Researcher: The target is a ThiS family protein from Candidatus Methanoperedenaceae: MKVKINYDYSQQALLGKEDEVEVAENTTLGELLAQIDARIIEIGEKKNIDVSGLYMLRNEELGCIVAINKKPPENLLKYKLQNGDEIDIVFGFCGG

The starting design is a 64-residue minibinder: PEEETVIDDGITYTLYWMELQRGNYYYLIVDDNGDVGAKLYKSEEQRLSADEVVRMFRAYKAAQ

Predicted complex (target, then binder):
């Protein structure tokens, strides 16, 4: 099945604006984000750049805000992805 | 979760007041163009009004 992920502005220099990701049936949001964080780490190692500010998971917990189909997620990291889901990653804005 | 609606300059914003892990809070903001933002808070006492958060989100988007 396929899901669409829209990356936060801060991630886009590394990852691009969006991605369409094919995942196995019964994949959770947490598993998807861990998979992408592993790619972020790999890219950072290959390019010898610091990517630690771009991780979406922190100590196996959400380190960012997520919207699923433009709404707050049910079950957070345990949310079971559905075919055609659109995921927005948001690190949040400060003061302006 | 608390849901609020703000209309500003003809655009409709939906705001969800949410608790993040460990007692931190945030607004999730979605506008009718599909743009998504978030404003984080260290406590409920620091919560701004939905109107203020929408103005900040508009300024943030304009700066991108």
């Amino acid at each position: 099945m396929k899901v669409k992920i829209n990356y936060d502005y801060s991630q886009q220099a590394l990852l691009g604006k969006e991605d369409e990701v094919e995942v196995a049936e019964n994949t959770t949001l947490g598993e998807l984000l861990a998979q992408i964080d592993a790619r972020i780490i790999e890219i950072g190692e290959k390019k010898n750049i610091d990517v630690s500010g771009l991780y979406m998971l922190r100590n196996e917990e959400l380190g960012c805000i997520v919207a699923i189909n433009k709404k707050p997620p049910e079950n957070l990291l345990k949310y079971k992805l559905q075919n055609g889901d659109e995921i927005d990653i948001v690190f949040g804005f400060c003061g302006g | 979760p608390e849901e609020e609606t703000v209309i500003d300059d003809g655009i409709t914003y939906t705001l969800y007041w949410m608790e993040l892990q460990r007692g931190n809070y945030y607004y999730l903001i979605v506008d009718d163009n599909g743009d998504v933002g978030a404003k984080l808070y260290k406590s409920e006492e620091q919560r701004l009004s939905a109107d203020e958060v929408v103005r900040m989100f508009r300024a943030y988007k304009a700066a991108q």

What does the site look like?

Modeller: The binder's sheet covers a largely nonpolar patch formed by target I65, A67, P72 and V90. Target F93, in the C-terminal tail, lies between that sheet and the binder's helix, which also reaches target Y9. All structures and outcomes here are computed predictions, unconfirmed by experiment.

Researcher: Taking the starting binder as the baseline, does its D8E variant bind less well?

Modeller: No, it is predicted to bind about as well. This first-strand position keeps its charge, and neither side chain holds a contact with the target. The baseline keeps D8.

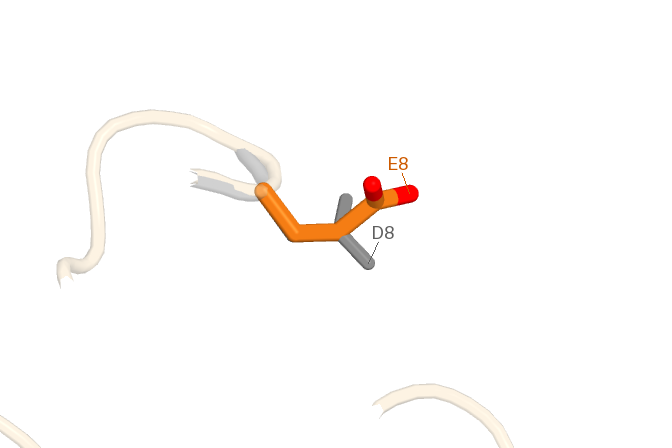
D8E, with the old side chain in gray and the new in orange; target residues, blue in close-ups, are too distant to appear. In every panel, a dashed line is a polar contact in that particular model; the text follows the consensus of the predictions, so the two can differ.

Researcher: Where does the variant with Y26L and G37F land?

Modeller: Far below the baseline in the predictions. Leucine still meets target I65, as tyrosine does. Binder G37 only grazes target V90 and F93, whereas phenylalanine rests against F93, and binder I29 loses that contact. The added ring may crowd the tail, but either substitution could be responsible.

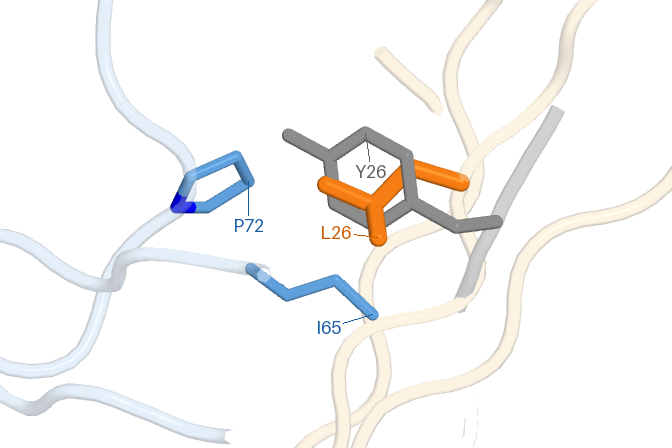
Y26L beside target I65 and P72, with the old binder laid onto the new pose.

Researcher: Would swapping the baseline for the L28F variant improve our hit?

Modeller: No, it is a large predicted setback. Binder L28 sits on the third strand against target A67 and P72, and with phenylalanine there is no reliable bound structure. The space probably suits a flexible aliphatic side chain better than a rigid ring.

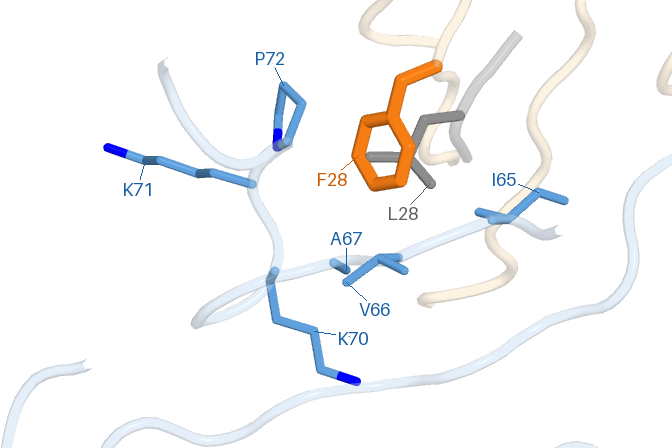
L28F among target I65, A67, K70 and P72.

Researcher: Would L20F with K42R disrupt binding?

Modeller: No, predicted binding is enhanced, and this becomes the baseline. On the second strand, binder L20 touches target I65, while phenylalanine reaches target L62 too. Binder Q21 also settles against L62 and hydrogen bonds to its backbone. Binder loop position 42 has no lasting contact either way, so broader nonpolar coverage is the likelier cause, though neither substitution is tested alone.

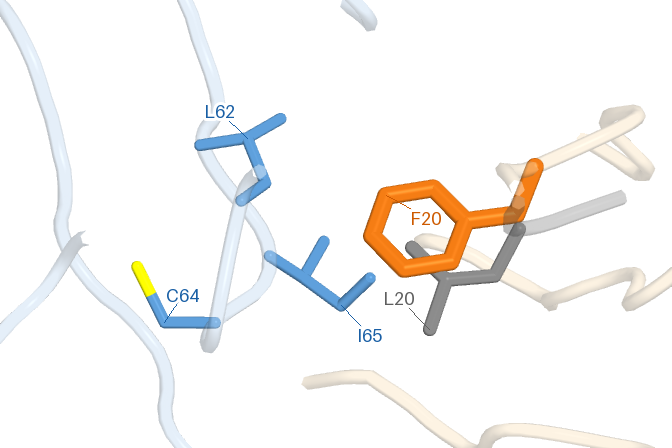
L20F beside target L62, C64 and I65.

Researcher: Does the variant with G37R and M56F bind less well?

Modeller: Yes, far less well by prediction. In the baseline, binder G37 brushes target V90 and F93, and M56 on the binder's helix leans on F93. The variant cannot be placed with confidence. A bulky charge among nonpolar groups could be costly, as could replacing a pliable methionine.

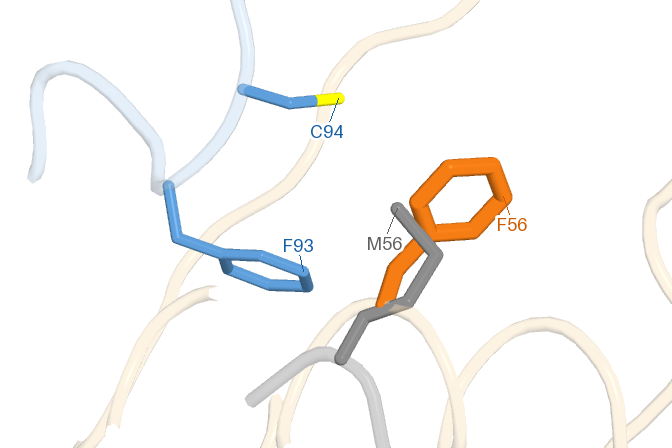
M56F near target F93 and C94, with the variant laid onto the earlier design's pose.

Researcher: Where does the Y16W variant land?

Modeller: Above the baseline in the predictions, so it is carried forward. Both rings lie on target P72, but tryptophan offers proline a broader face. Binder K39 gains a hydrogen bond to the backbone of target G95, and binder L40 meets target G92 and pairs backbones with F93. Binder F20 and Q21 let go of target L62. The larger ring may seat the sheet in a way that favors the tail.

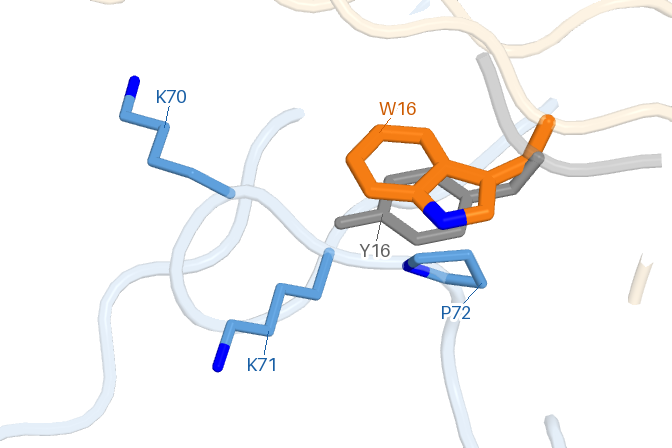
Y16W beside target K70, K71 and P72.

Researcher: Would switching to the variant with F20D and S43K improve our hit?

Modeller: No, a large setback is predicted. Binder F20 covers target G63 and I65, while aspartate holds no contact, and binder loop position 43 stays out of the interface. Binder R22 gains a salt bridge to target E61, but binder I29, K39 and L40 each lose some contact with the tail.

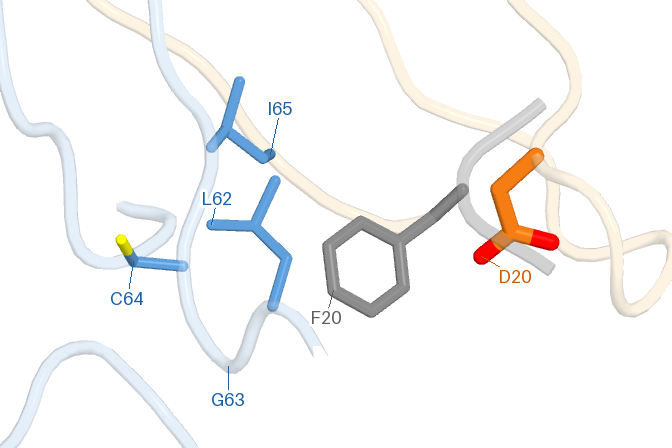
F20D near target L62, G63, C64 and I65.

Researcher: Would W16Y with F20N disrupt binding?

Modeller: Yes, modelled binding is badly disrupted. Tyrosine keeps target P72 but reverses an earlier gain, and asparagine gives up target G63 and I65. The same salt bridge appears and the same tail contacts go, so that rearrangement does not need a negative charge at binder position 20.

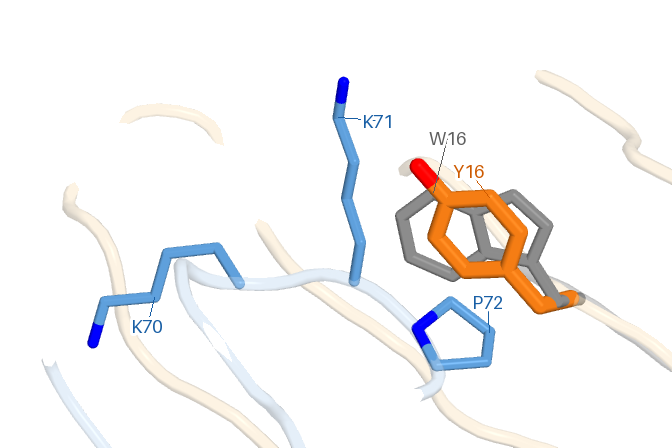
W16Y beside target K70, K71 and P72.

Researcher: Does the variant with V30W and K39Y bind less well?

Modeller: Yes, it is expected to bind far less well. Binder V30 touches target K70, and tryptophan adds target A67 and D88. However, binder G34 loses its backbone hydrogen bond to K70 and binder V36 leaves D88, which suggests crowding. Tyrosine follows target F93 to G95 as lysine does, but without the hydrogen bond to G95. Either substitution could do the damage.

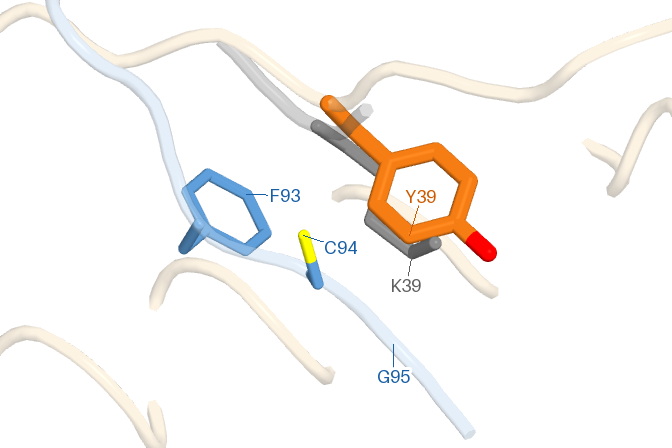
K39Y alongside target F93, C94 and G95.

Researcher: Where does the variant with L28I and L48A land?

Modeller: Its predicted place is far below the baseline. Isoleucine, which branches nearer the backbone, keeps target P72 but trades A67 for I65. Alanine removes the binder loop's faint contact with target G95 and G96, and binder L40 loses its backbone pairing with target F93. Alongside L28F, this hints that leucine's shape matters, although L48A may contribute.

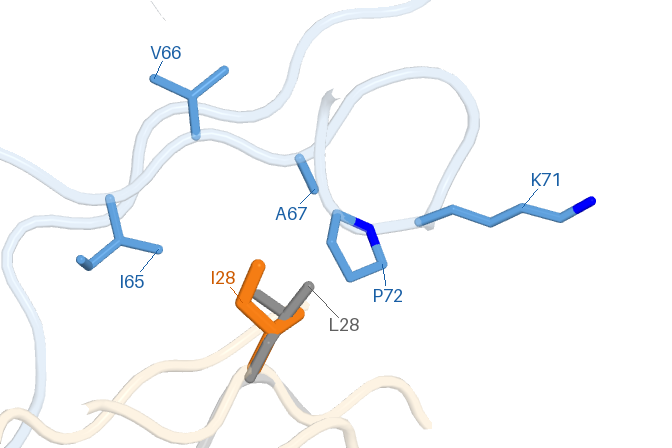
L28I among target I65, A67 and P72.

Researcher: Would F20D alone improve our hit?

Modeller: No, it is a large computed setback, even without S43K. Contact with target G63 and I65 disappears, binder I29 leaves target F93, and binder K39 loses target C94 and its hydrogen bond to G95. The bridge from binder R22 to target E61 forms but apparently cannot offset those losses.

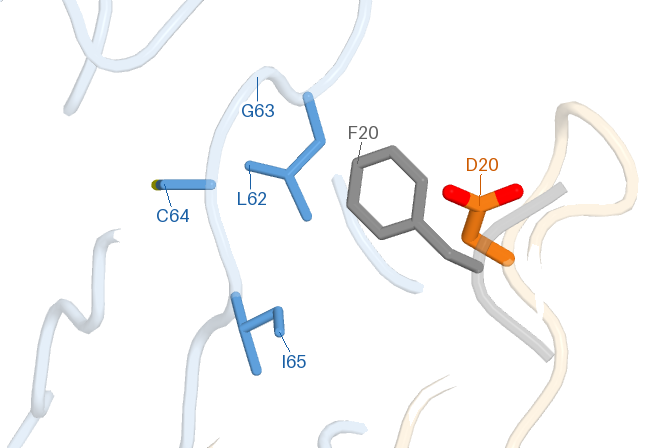
F20D beside target G63 and I65.

Researcher: Would D51R disrupt binding?

Modeller: Yes, predicted binding weakens. Neither side chain at this helix position engages the target, yet binder L40 loses target C94 and its backbone bond to F93. Direct contacts do not explain this; the charge reversal may act at a distance.

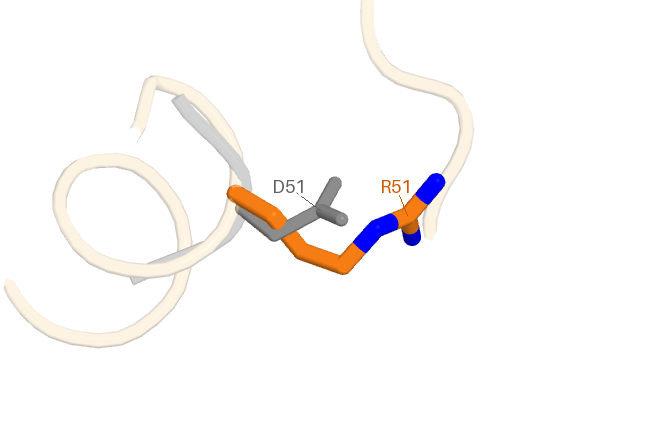
D51R, with no target residue near enough to draw.

Researcher: Does the variant with V36D and V53I bind less well?

Modeller: Yes, far less well in the predictions, with no dependable bound arrangement. Binder V36, on the fourth strand, rests on target D88 and V90, while V53 in the binder's helix just skims target F93. Aspartate would put like charges together at D88, a plausible cause, though V53I is not ruled out.

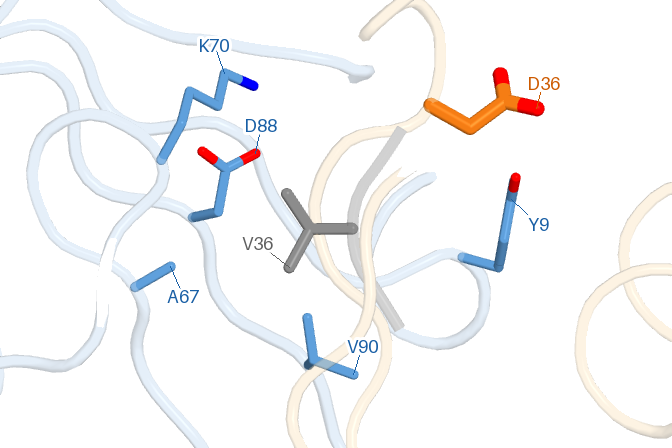
V36D near target K70, D88 and V90, with the variant laid onto the earlier design's pose.

Researcher: Where does the variant with F20V and A38K land?

Modeller: Far below the baseline as modelled, and its placement is uncertain. Binder A38, on the fourth strand, tucks against target I65 and pairs backbones with F93, probably leaving little room for a long, charged lysine. Valine also offers less surface than phenylalanine for covering target G63 and I65.

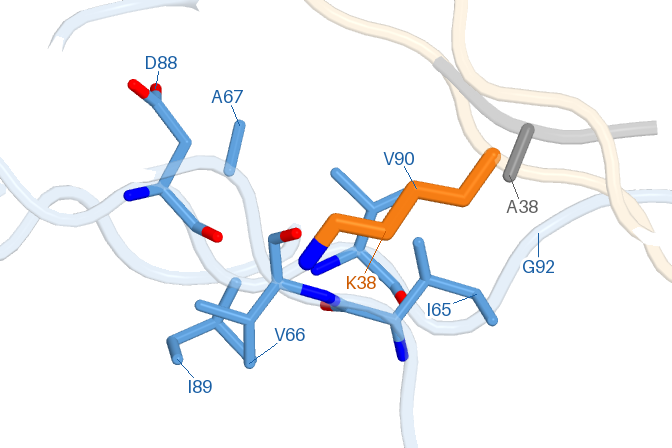
A38K among target I65, A67, V90 and G92, with the variant laid onto the earlier design's pose.

Researcher: Would adopting V30E with A38Y improve our hit?

Modeller: No, the prediction is a large setback, with no convincing complex. Glutamate might seem to suit target K70, which binder V30 touches, but target D88 is also nearby. Tyrosine may overfill alanine's place against target I65 and prevent backbone pairing. Their effects cannot be separated.

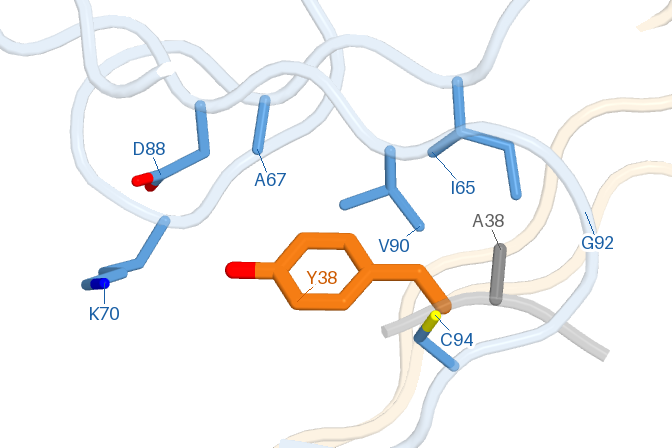
A38Y among target I65, A67, V90 and G92.

Researcher: Would R22N disrupt binding?

Modeller: Yes, weaker binding is expected. This binder loop position has no stable contact before or after, so the cause is unclear. Binder F20 and Q21 regain target L62, while binder K39 loses target C94 and binder L40 loses target G92 and its bond to F93. That trade may be unfavorable.

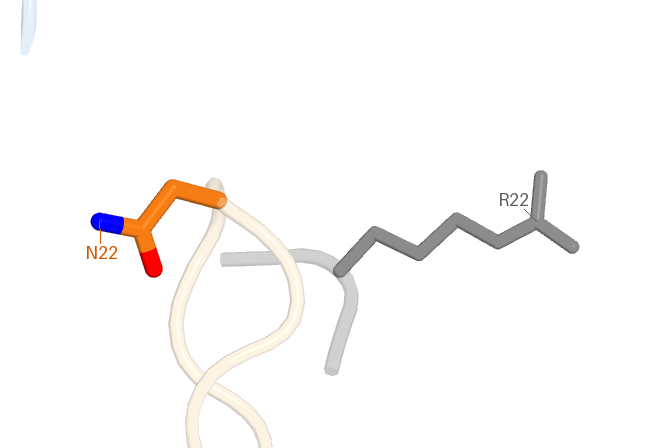
R22N, with the old binder laid onto the new pose and no target residue near enough to draw.

Researcher: Does the variant with F20D and L48E bind less well?

Modeller: No, it is predicted to bind better and becomes the baseline. Neither new side chain holds a contact: aspartate gives up target G63 and I65, and glutamate drops leucine's light touch on target G95 and G96. Binder M56 also leaves G95. Binder Q21 bonds to the backbone of target L62, and binder R22 bridges to target E61.

Since F20D alone fares far worse despite that bridge, L48E makes the difference in this background. Here binder I29 and K39 keep their hold on the tail, which may let the loop's contacts pay off. How glutamate brings that about is not evident.

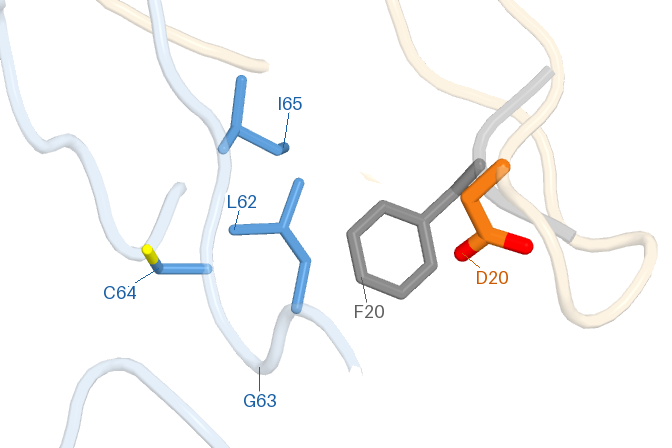
F20D near target L62, G63, C64 and I65.

Researcher: Which design is best overall?

Modeller: That one, with a confidently modelled interface and predicted binding far better than the start. It carries Y16W, L20D, K42R and L48E: PEEETVIDDGITYTLWWMEDQRGNYYYLIVDDNGDVGAKLYRSEEQRESADEVVRMFRAYKAAQ

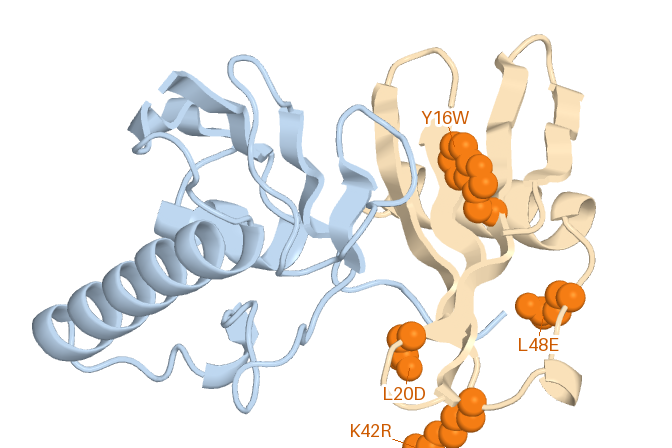
The final complex, with the target pale blue, the binder pale orange and side chains that differ from the start as orange spheres.

Researcher: What does this target want from a binder?

Modeller: The predictions favor a closely fitted nonpolar sheet, with tryptophan at binder position 16 over target P72, leucine at 28 against target A67 and P72, and binder Y26 on target I65. They also favor holding the target's tail. Binder A38 and L40 pair backbones with target F93, binder I29, M56, F57 and Y60 surround it with nonpolar surface, and binder K39 bonds to target G95.

Binder position 20 can use phenylalanine to cover target I65. Aspartate is favored there only alongside L48E, with binder Q21 and R22 engaging target L62 and E61.

The predictions argue against the binder substitutions L28F, R22N and D51R. They also discourage added bulk or charge at binder V30, V36, G37 and A38, though that evidence comes only from paired substitutions.